Mutating a minibinder against a Bacteroidota C-type cytochrome

A tryptophan was the most distinctive residue of this site, sitting on a helix just past two consecutive lysines and a valine. The target was a C-type cytochrome from a Bacteroidota bacterium, possibly one domain of the full protein, and the binder was a helical miniprotein of 89 residues.

Target sequence: MQKKIKRSFALLTLSITPLLLGKVFTQQPDKVIPDKYTNLKNPLSTDAKNLAAGAKIYKKVCWTCHGDNGKGNGPGAREIKTPVADFNNPVVAGRTDGALFWWISYGGNDMQPYKDVLSKDEIWQIIIYIRKIQNK

Starting binder: SEFEKVLKRVSRVLPDKKDAEKIKEMFEILNKYGNKKKPSPFMKPLQQAQALAASKNPKTLKKMGVKNITEKDAKELNKIGDEIAELRQ

Co-folded model of the target and the binder:
Amino acid sequence: MQKKIKRSFALLTLSITPLLLGKVFTQQPDKVIPDKYTNLKNPLSTDAKNLAAGAKIYKKVCWTCHGDNGKGNGPGAREIKTPVADFNNPVVAGRTDGALFWWISYGGNDMQPYKDVLSKDEIWQIIIYIRKIQNK
Amino acid sequence: SEFEKVLKRVSRVLPDKKDAEKIKEMFEILNKYGNKKKPSPFMKPLQQAQALAASKNPKTLKKMGVKNITEKDAKELNKIGDEIAELRQ
């Protein structure tokens, strides 16, 4: 009797856990990224100048939510209802540079848009730094 | 403190007292999120502070309520924002 109850509870928790993760996962990526952005390549070289420039901007505006390692555990992340993206999450890590550029430019899921705040080159420099965090 | 020394430079960049106080308040918000000993402000003020600290564009800064700013001053404020970001880590 107790073995059946324990197995039933374990099965229920497994079923609930995937549904909860899928629900949160589905809520975050609701926007459709236009194909022209998905195929866009980062025009900047990955050199020390661009990496350093990206790091400065990241530390100033991204770090508070995304954290040192991009895990979404920065000191401001607990103030956000929508979970802050972990850059090493397979969905985020699988995005192209152009998809990241669009997301940073237009925002979403409690992240503000940056297209009128930062230059295009500055957004590309942030992406260079994000790829360093991802070990790419 | 090093934060207060850096913050005083805002008054040298922005002689208009109202603009200087707006920018100082925004840098204080950025600093609070880097300092675990102080209460965190709510999310909208942080987003505004991030945009103000990030932008070198006077047009963008004017839309956000910093009306008396030149391109040179926006660049200097951006530099101050970089220094504050370094200090809070």

All structures and binding outcomes here were predictions, with no laboratory measurement behind them. Each mutant of the binder was built from the running best, initially the starting design, and compared with it.

1. Ala85Asp, in helix 5, left predicted binding essentially unchanged and was not kept. The alanine had rested against target Lys59 and Lys60, whereas the aspartate only grazed Lys60. The binder also shifted: its Met43 left target Ile80 for Thr64, Gly76 and Glu79, and its Tyr33 lost contact with target Thr64 and Gly76.

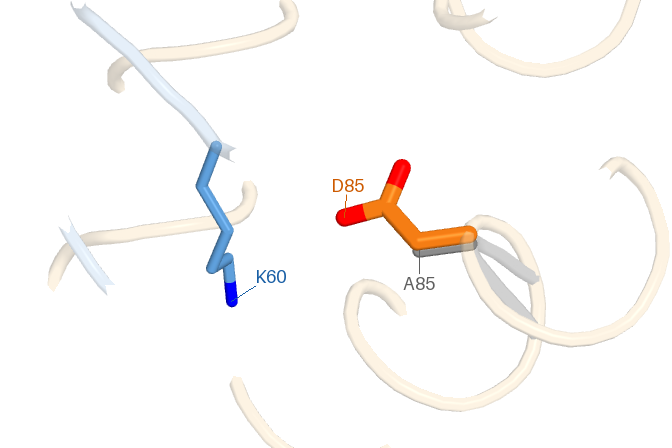
Ala85Asp near target Lys60, with the old binder overlaid on the new pose (old side chain gray, new one orange, target residues blue). Dashes in these pictures mark polar contacts in a single prediction; the text counts only contacts that most of the models share.

2. Leu30Arg in helix 2, together with Ala54Glu in helix 3, ranked far worse. Binder Leu30 had only brushed target Lys60, while binder Ala54 lay against target Leu118. The mutant could not be placed reliably. A carboxylate beside that leucine was plausibly unfavorable, but neither mutation was tested alone.

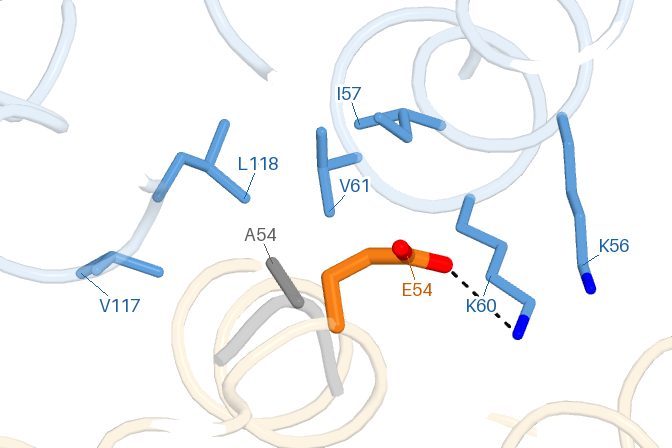
Ala54Glu with target Lys60, Val61, Val117 and Leu118.

3. Asn78Leu, in helix 5, was predicted to weaken binding. The asparagine had hydrogen-bonded to target Lys60 through both backbone and side chain. Leucine has no polar side-chain group, which may explain why no convincing binding mode emerged.

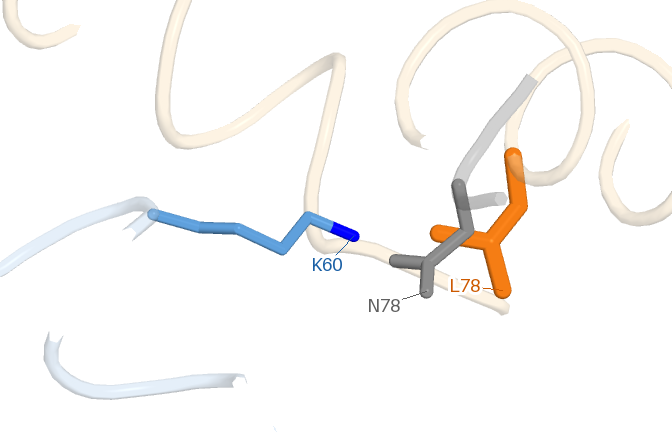
Asn78Leu beside target Lys60.

4. Thr60Ile, in helix 4, was predicted to be harmless, though it was not carried forward. Isoleucine kept the contact with target Val117 but gave up the hydrogen bond to the target's Asp116 backbone, suggesting that this bond was dispensable. Elsewhere, binder Gln50 replaced binder Arg88 as a hydrogen-bond partner of target Thr64.

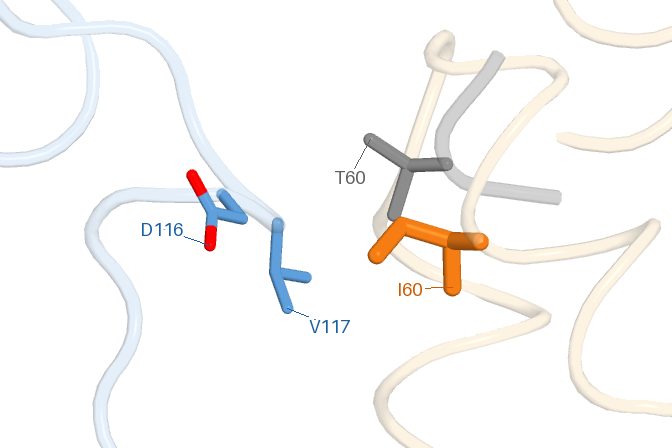
Thr60Ile with target Asp116 and Val117.

5. With Asp82Gln, in helix 5, predicted affinity decreased sharply. The aspartate had formed a salt bridge with target Lys60, and the mutant had no dependable pose. Glutamine is polar but neutral and longer, so the lost negative charge was a likely cause.

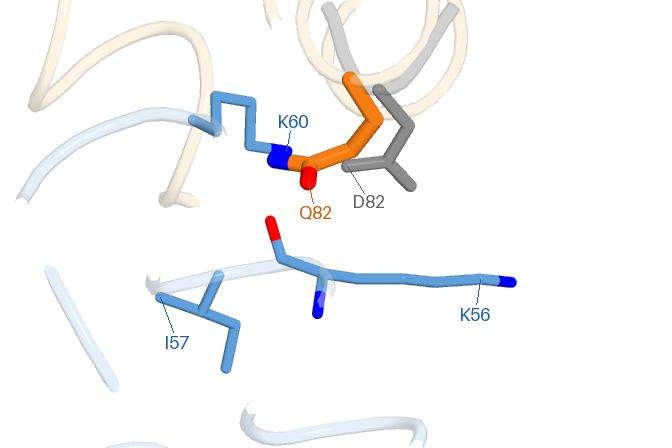
Asp82Gln overlaid on the earlier pose, with target Lys56, Ile57 and Lys60.

6. Lys56Trp in a loop and Arg88Leu in helix 5 together greatly reduced predicted binding. Binder Lys56 had paired with target Glu122. Binder Arg88 had lain against target Trp63 while hydrogen-bonding to the target's Thr64 and the backbone of its Lys59 and Lys60. The mutant's placement was uncertain, and losing either set of polar contacts could have been responsible.

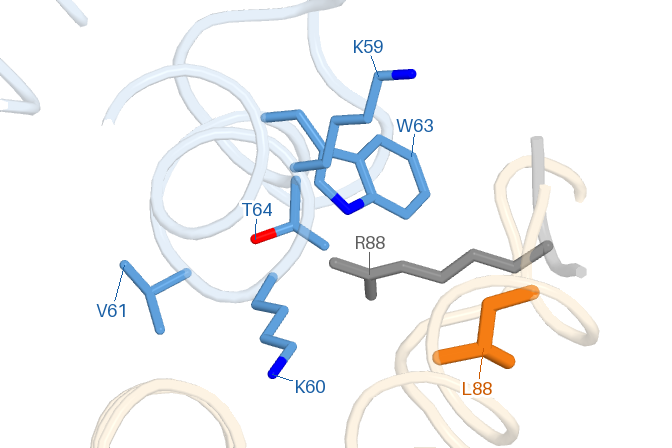
Arg88Leu with target Lys59, Lys60, Trp63 and Thr64.

7. Leu46Phe in helix 3, combined with Arg88Glu, ranked worse. Both original residues had contacted target Thr64, and no trustworthy complex was obtained after the change. Phenylalanine may have crowded that spot, or glutamate may have failed to replace arginine as a hydrogen-bond donor.

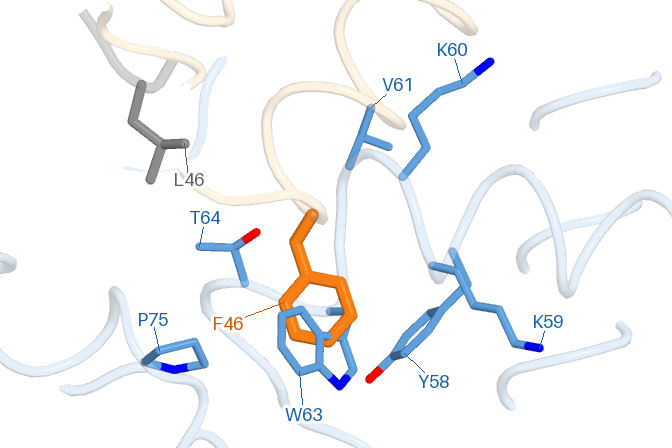
Leu46Phe overlaid on the earlier pose, with target Val61, Trp63, Thr64 and Pro75.

8. Tyr33Phe, in helix 2, made little difference to predicted affinity, so tyrosine stayed. Without its hydroxyl, the ring still met target Thr64 and Gly76 and also reached Pro75 and Glu79. The contacts did not explain why this broader footprint brought no gain.

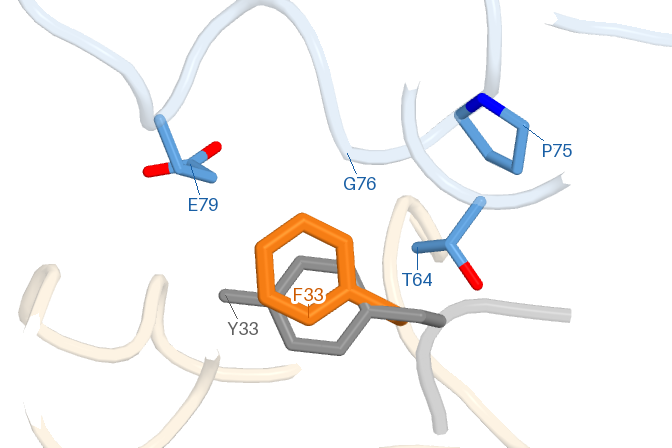
Tyr33Phe with target Thr64, Pro75, Gly76 and Glu79.

9. Ala85Arg was predicted to be harmful. A small side chain against target Lys59 and Lys60 became a long, positive one, and the binder lost its well-defined placement. Since aspartate had been tolerated here, repulsion from the lysines or excess length seemed the likeliest explanation.

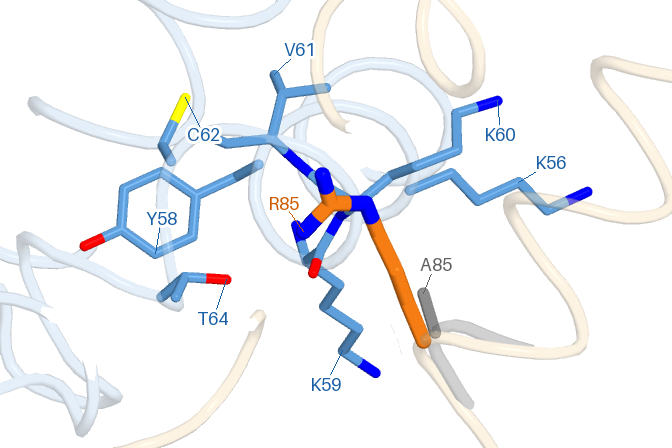
Ala85Arg overlaid on the earlier pose, with target Lys56, Lys59 and Lys60.

10. Asp82Lys ranked far worse. It replaced the salt-bridge partner of target Lys60 with a like charge, leaving no reliable pose. Neutral glutamine had also fared badly, so the missing carboxylate probably mattered even without added repulsion.

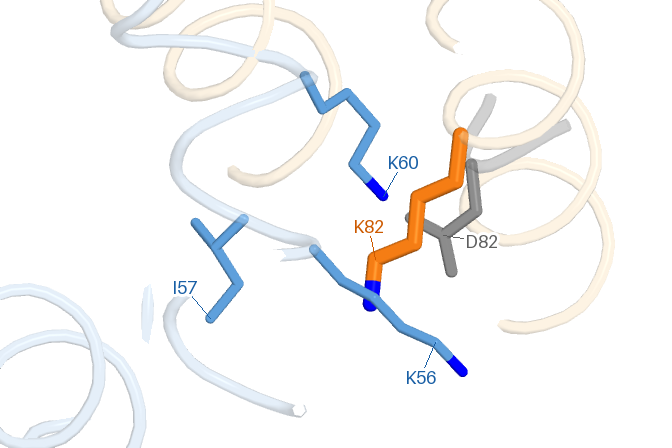
Asp82Lys overlaid on the earlier pose, with target Lys56, Ile57 and Lys60.

11. Ser11Asp in helix 1 plus Gln50Leu in helix 3 ranked about level with the running best, which stayed in place. Binder position 11 made no lasting target contact in either form. Leucine kept the glutamine's packing against target Val61 but lost its hydrogen bond to that residue's backbone. Other changes may have offset one another: binder Asp82 gained a salt bridge to target Lys56, while binder Thr60 let go of target Asp116 and Val117.

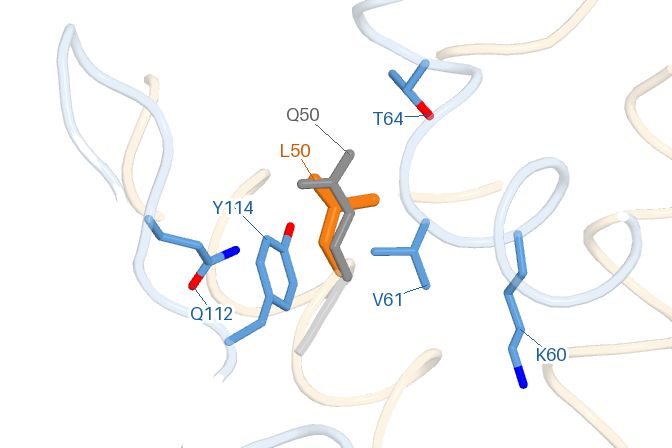
Gln50Leu with target Lys60, Val61, Thr64, Gln112 and Tyr114.

12. Ser55Leu in a loop, paired with Asp82Tyr, was predicted to weaken binding severely. The serine had touched target Val117 and hydrogen-bonded to its backbone, and the aspartate had paired with target Lys60. No credible complex remained. Given the other Asp82 mutants, losing that salt bridge could have been enough, so the effect of Ser55Leu stayed unknown.

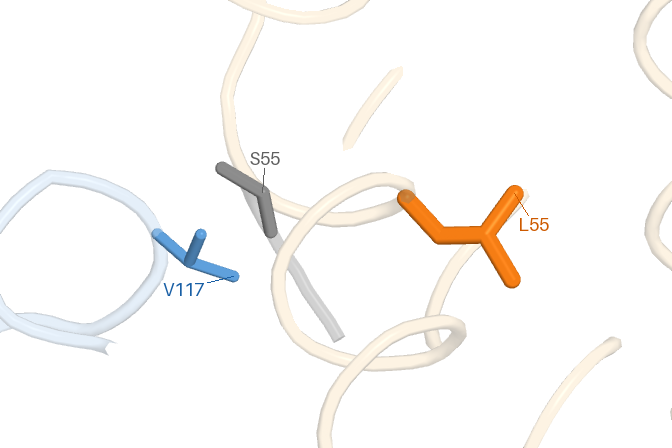
Ser55Leu overlaid on the earlier pose, beside target Val117.

13. With Gln50Leu and the helix 5 mutation Ile84Leu, predicted affinity increased greatly, and this mutant became the running best. Binder Leu50 traded the glutamine's hydrogen bond for packing against both target Val61 and Thr64. Binder Leu84 reached target Trp63, whereas isoleucine had made no stable contact. The pose shifted, bringing binder Arg9 into a salt bridge with target Glu79, binder Val13 against that same glutamate, and binder Leu14 onto target Pro75. Meanwhile, binder Tyr33 and Leu46 left target Thr64. Gln50Leu had brought no gain alongside Ser11Asp, which pointed to the new tryptophan contact or to cooperation between the leucines, but Ile84Leu was never tested alone.

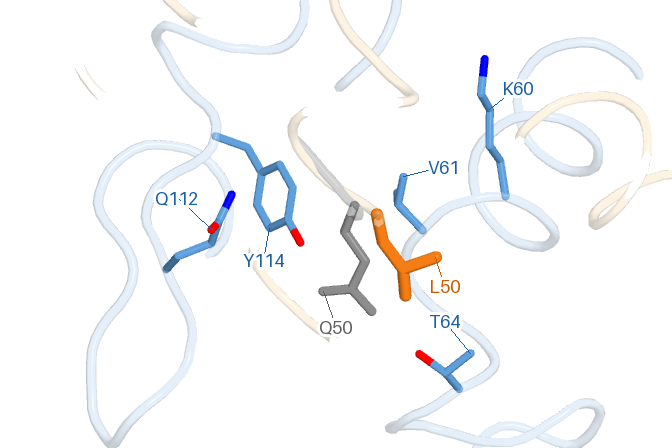
Gln50Leu among target Lys60, Val61, Thr64, Gln112 and Tyr114.

14. Ala51Gly in helix 3 and Lys63Ala in helix 4 ranked far worse than the new running best. Binder Ala51 had only skimmed target Gln112 and Val117, while binder Lys63 had formed a salt bridge with target Asp116. The mutant's pose was unresolved. The missing charge pair, a helix loosened by glycine, or both could have accounted for the drop.

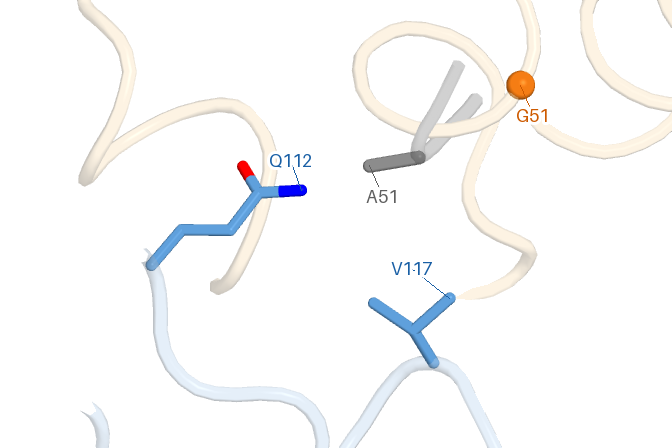
Ala51Gly with target Gln112 and Val117.

15. Leu14Phe, in the loop after helix 1, improved predicted binding and joined the running best. Leucine had touched only target Pro75, whereas phenylalanine also reached the target's Trp63 and Thr64. Binder Val13 gained contact with that proline too. The larger, flat ring probably suited this spot because it could span the tryptophan and proline surfaces.

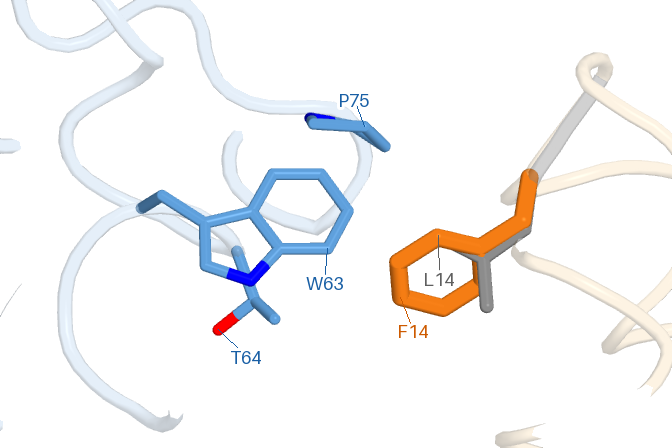
Leu14Phe with target Trp63, Thr64 and Pro75.

16. Asn78Phe with Ala85Asp was predicted to be very harmful. Binder Asn78 by now made only glancing contact with target Lys60, while binder Ala85 still sat against target Lys59 and Lys60. The mutant had no clear binding mode. The earlier single mutations cast more suspicion on a hydrophobic residue at position 78, but they preceded the running best's change of pose, so aspartate could not be cleared.

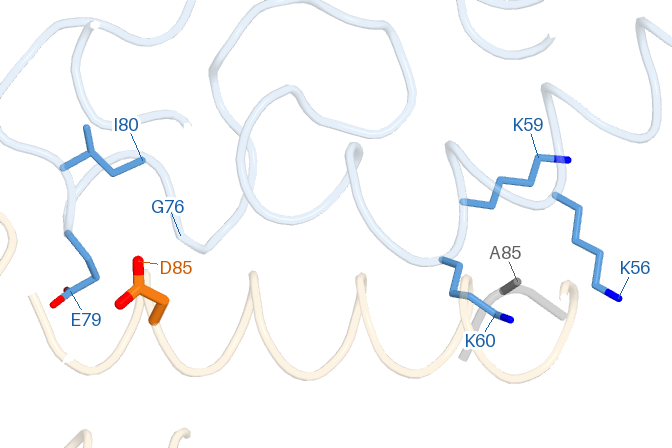
Ala85Asp overlaid on the earlier pose, with target Lys56, Lys59 and Lys60.

17. For Ala85Val with Arg88Tyr, predicted binding was strongly reduced. In the running best, binder Arg88 lay along target Lys59 and Trp63 and formed a salt bridge with target Asp68. The mutant could not be positioned with confidence. Tyrosine could not supply that charge, and branched valine may have fitted poorly against target Lys59 and Lys60, but the two effects were not separated.

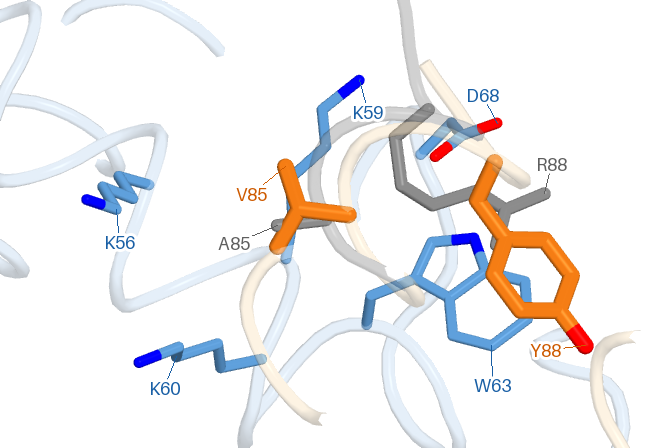
Ala85Val and Arg88Tyr with target Lys56, Lys59, Lys60, Trp63 and Asp68.

The best design overall was mutant 15, carrying Leu14Phe, Gln50Leu and Ile84Leu. It ranked far better than the start, and its interface was predicted with confidence.

Final binder: SEFEKVLKRVSRVFPDKKDAEKIKEMFEILNKYGNKKKPSPFMKPLQQALALAASKNPKTLKKMGVKNITEKDAKELNKIGDELAELRQ

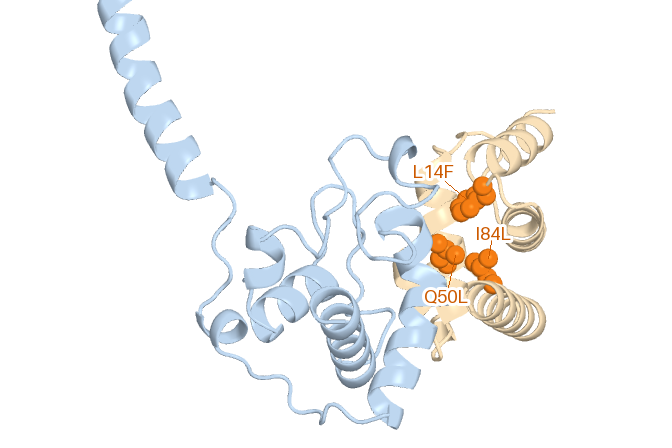
The final complex, with the target pale blue, the binder pale orange and side chains that differ from the start as orange spheres.

The predictions favored hydrophobic packing around target Val61, Trp63, Thr64 and Pro75, supplied by phenylalanine at binder position 14 and leucines at 50 and 84 together. They also favored aspartate at binder position 82, which ended up paired with target Lys56 and Lys60. Every mutant that replaced it ranked far worse.

Around that center, binder Arg9, Lys56, Lys63 and Arg88 formed modelled salt bridges with target Glu79, Glu122, Asp116 and Asp68, respectively, while binder Gln47 and Ser55 hydrogen-bonded to the backbone of a target loop. Keeping those residues positive or polar was consistent with the predictions, although none was mutated alone. The clearest changes to avoid in the binder were removing the charge at 82, putting leucine in place of Asn78, and placing arginine at 85 beside the target's lysines.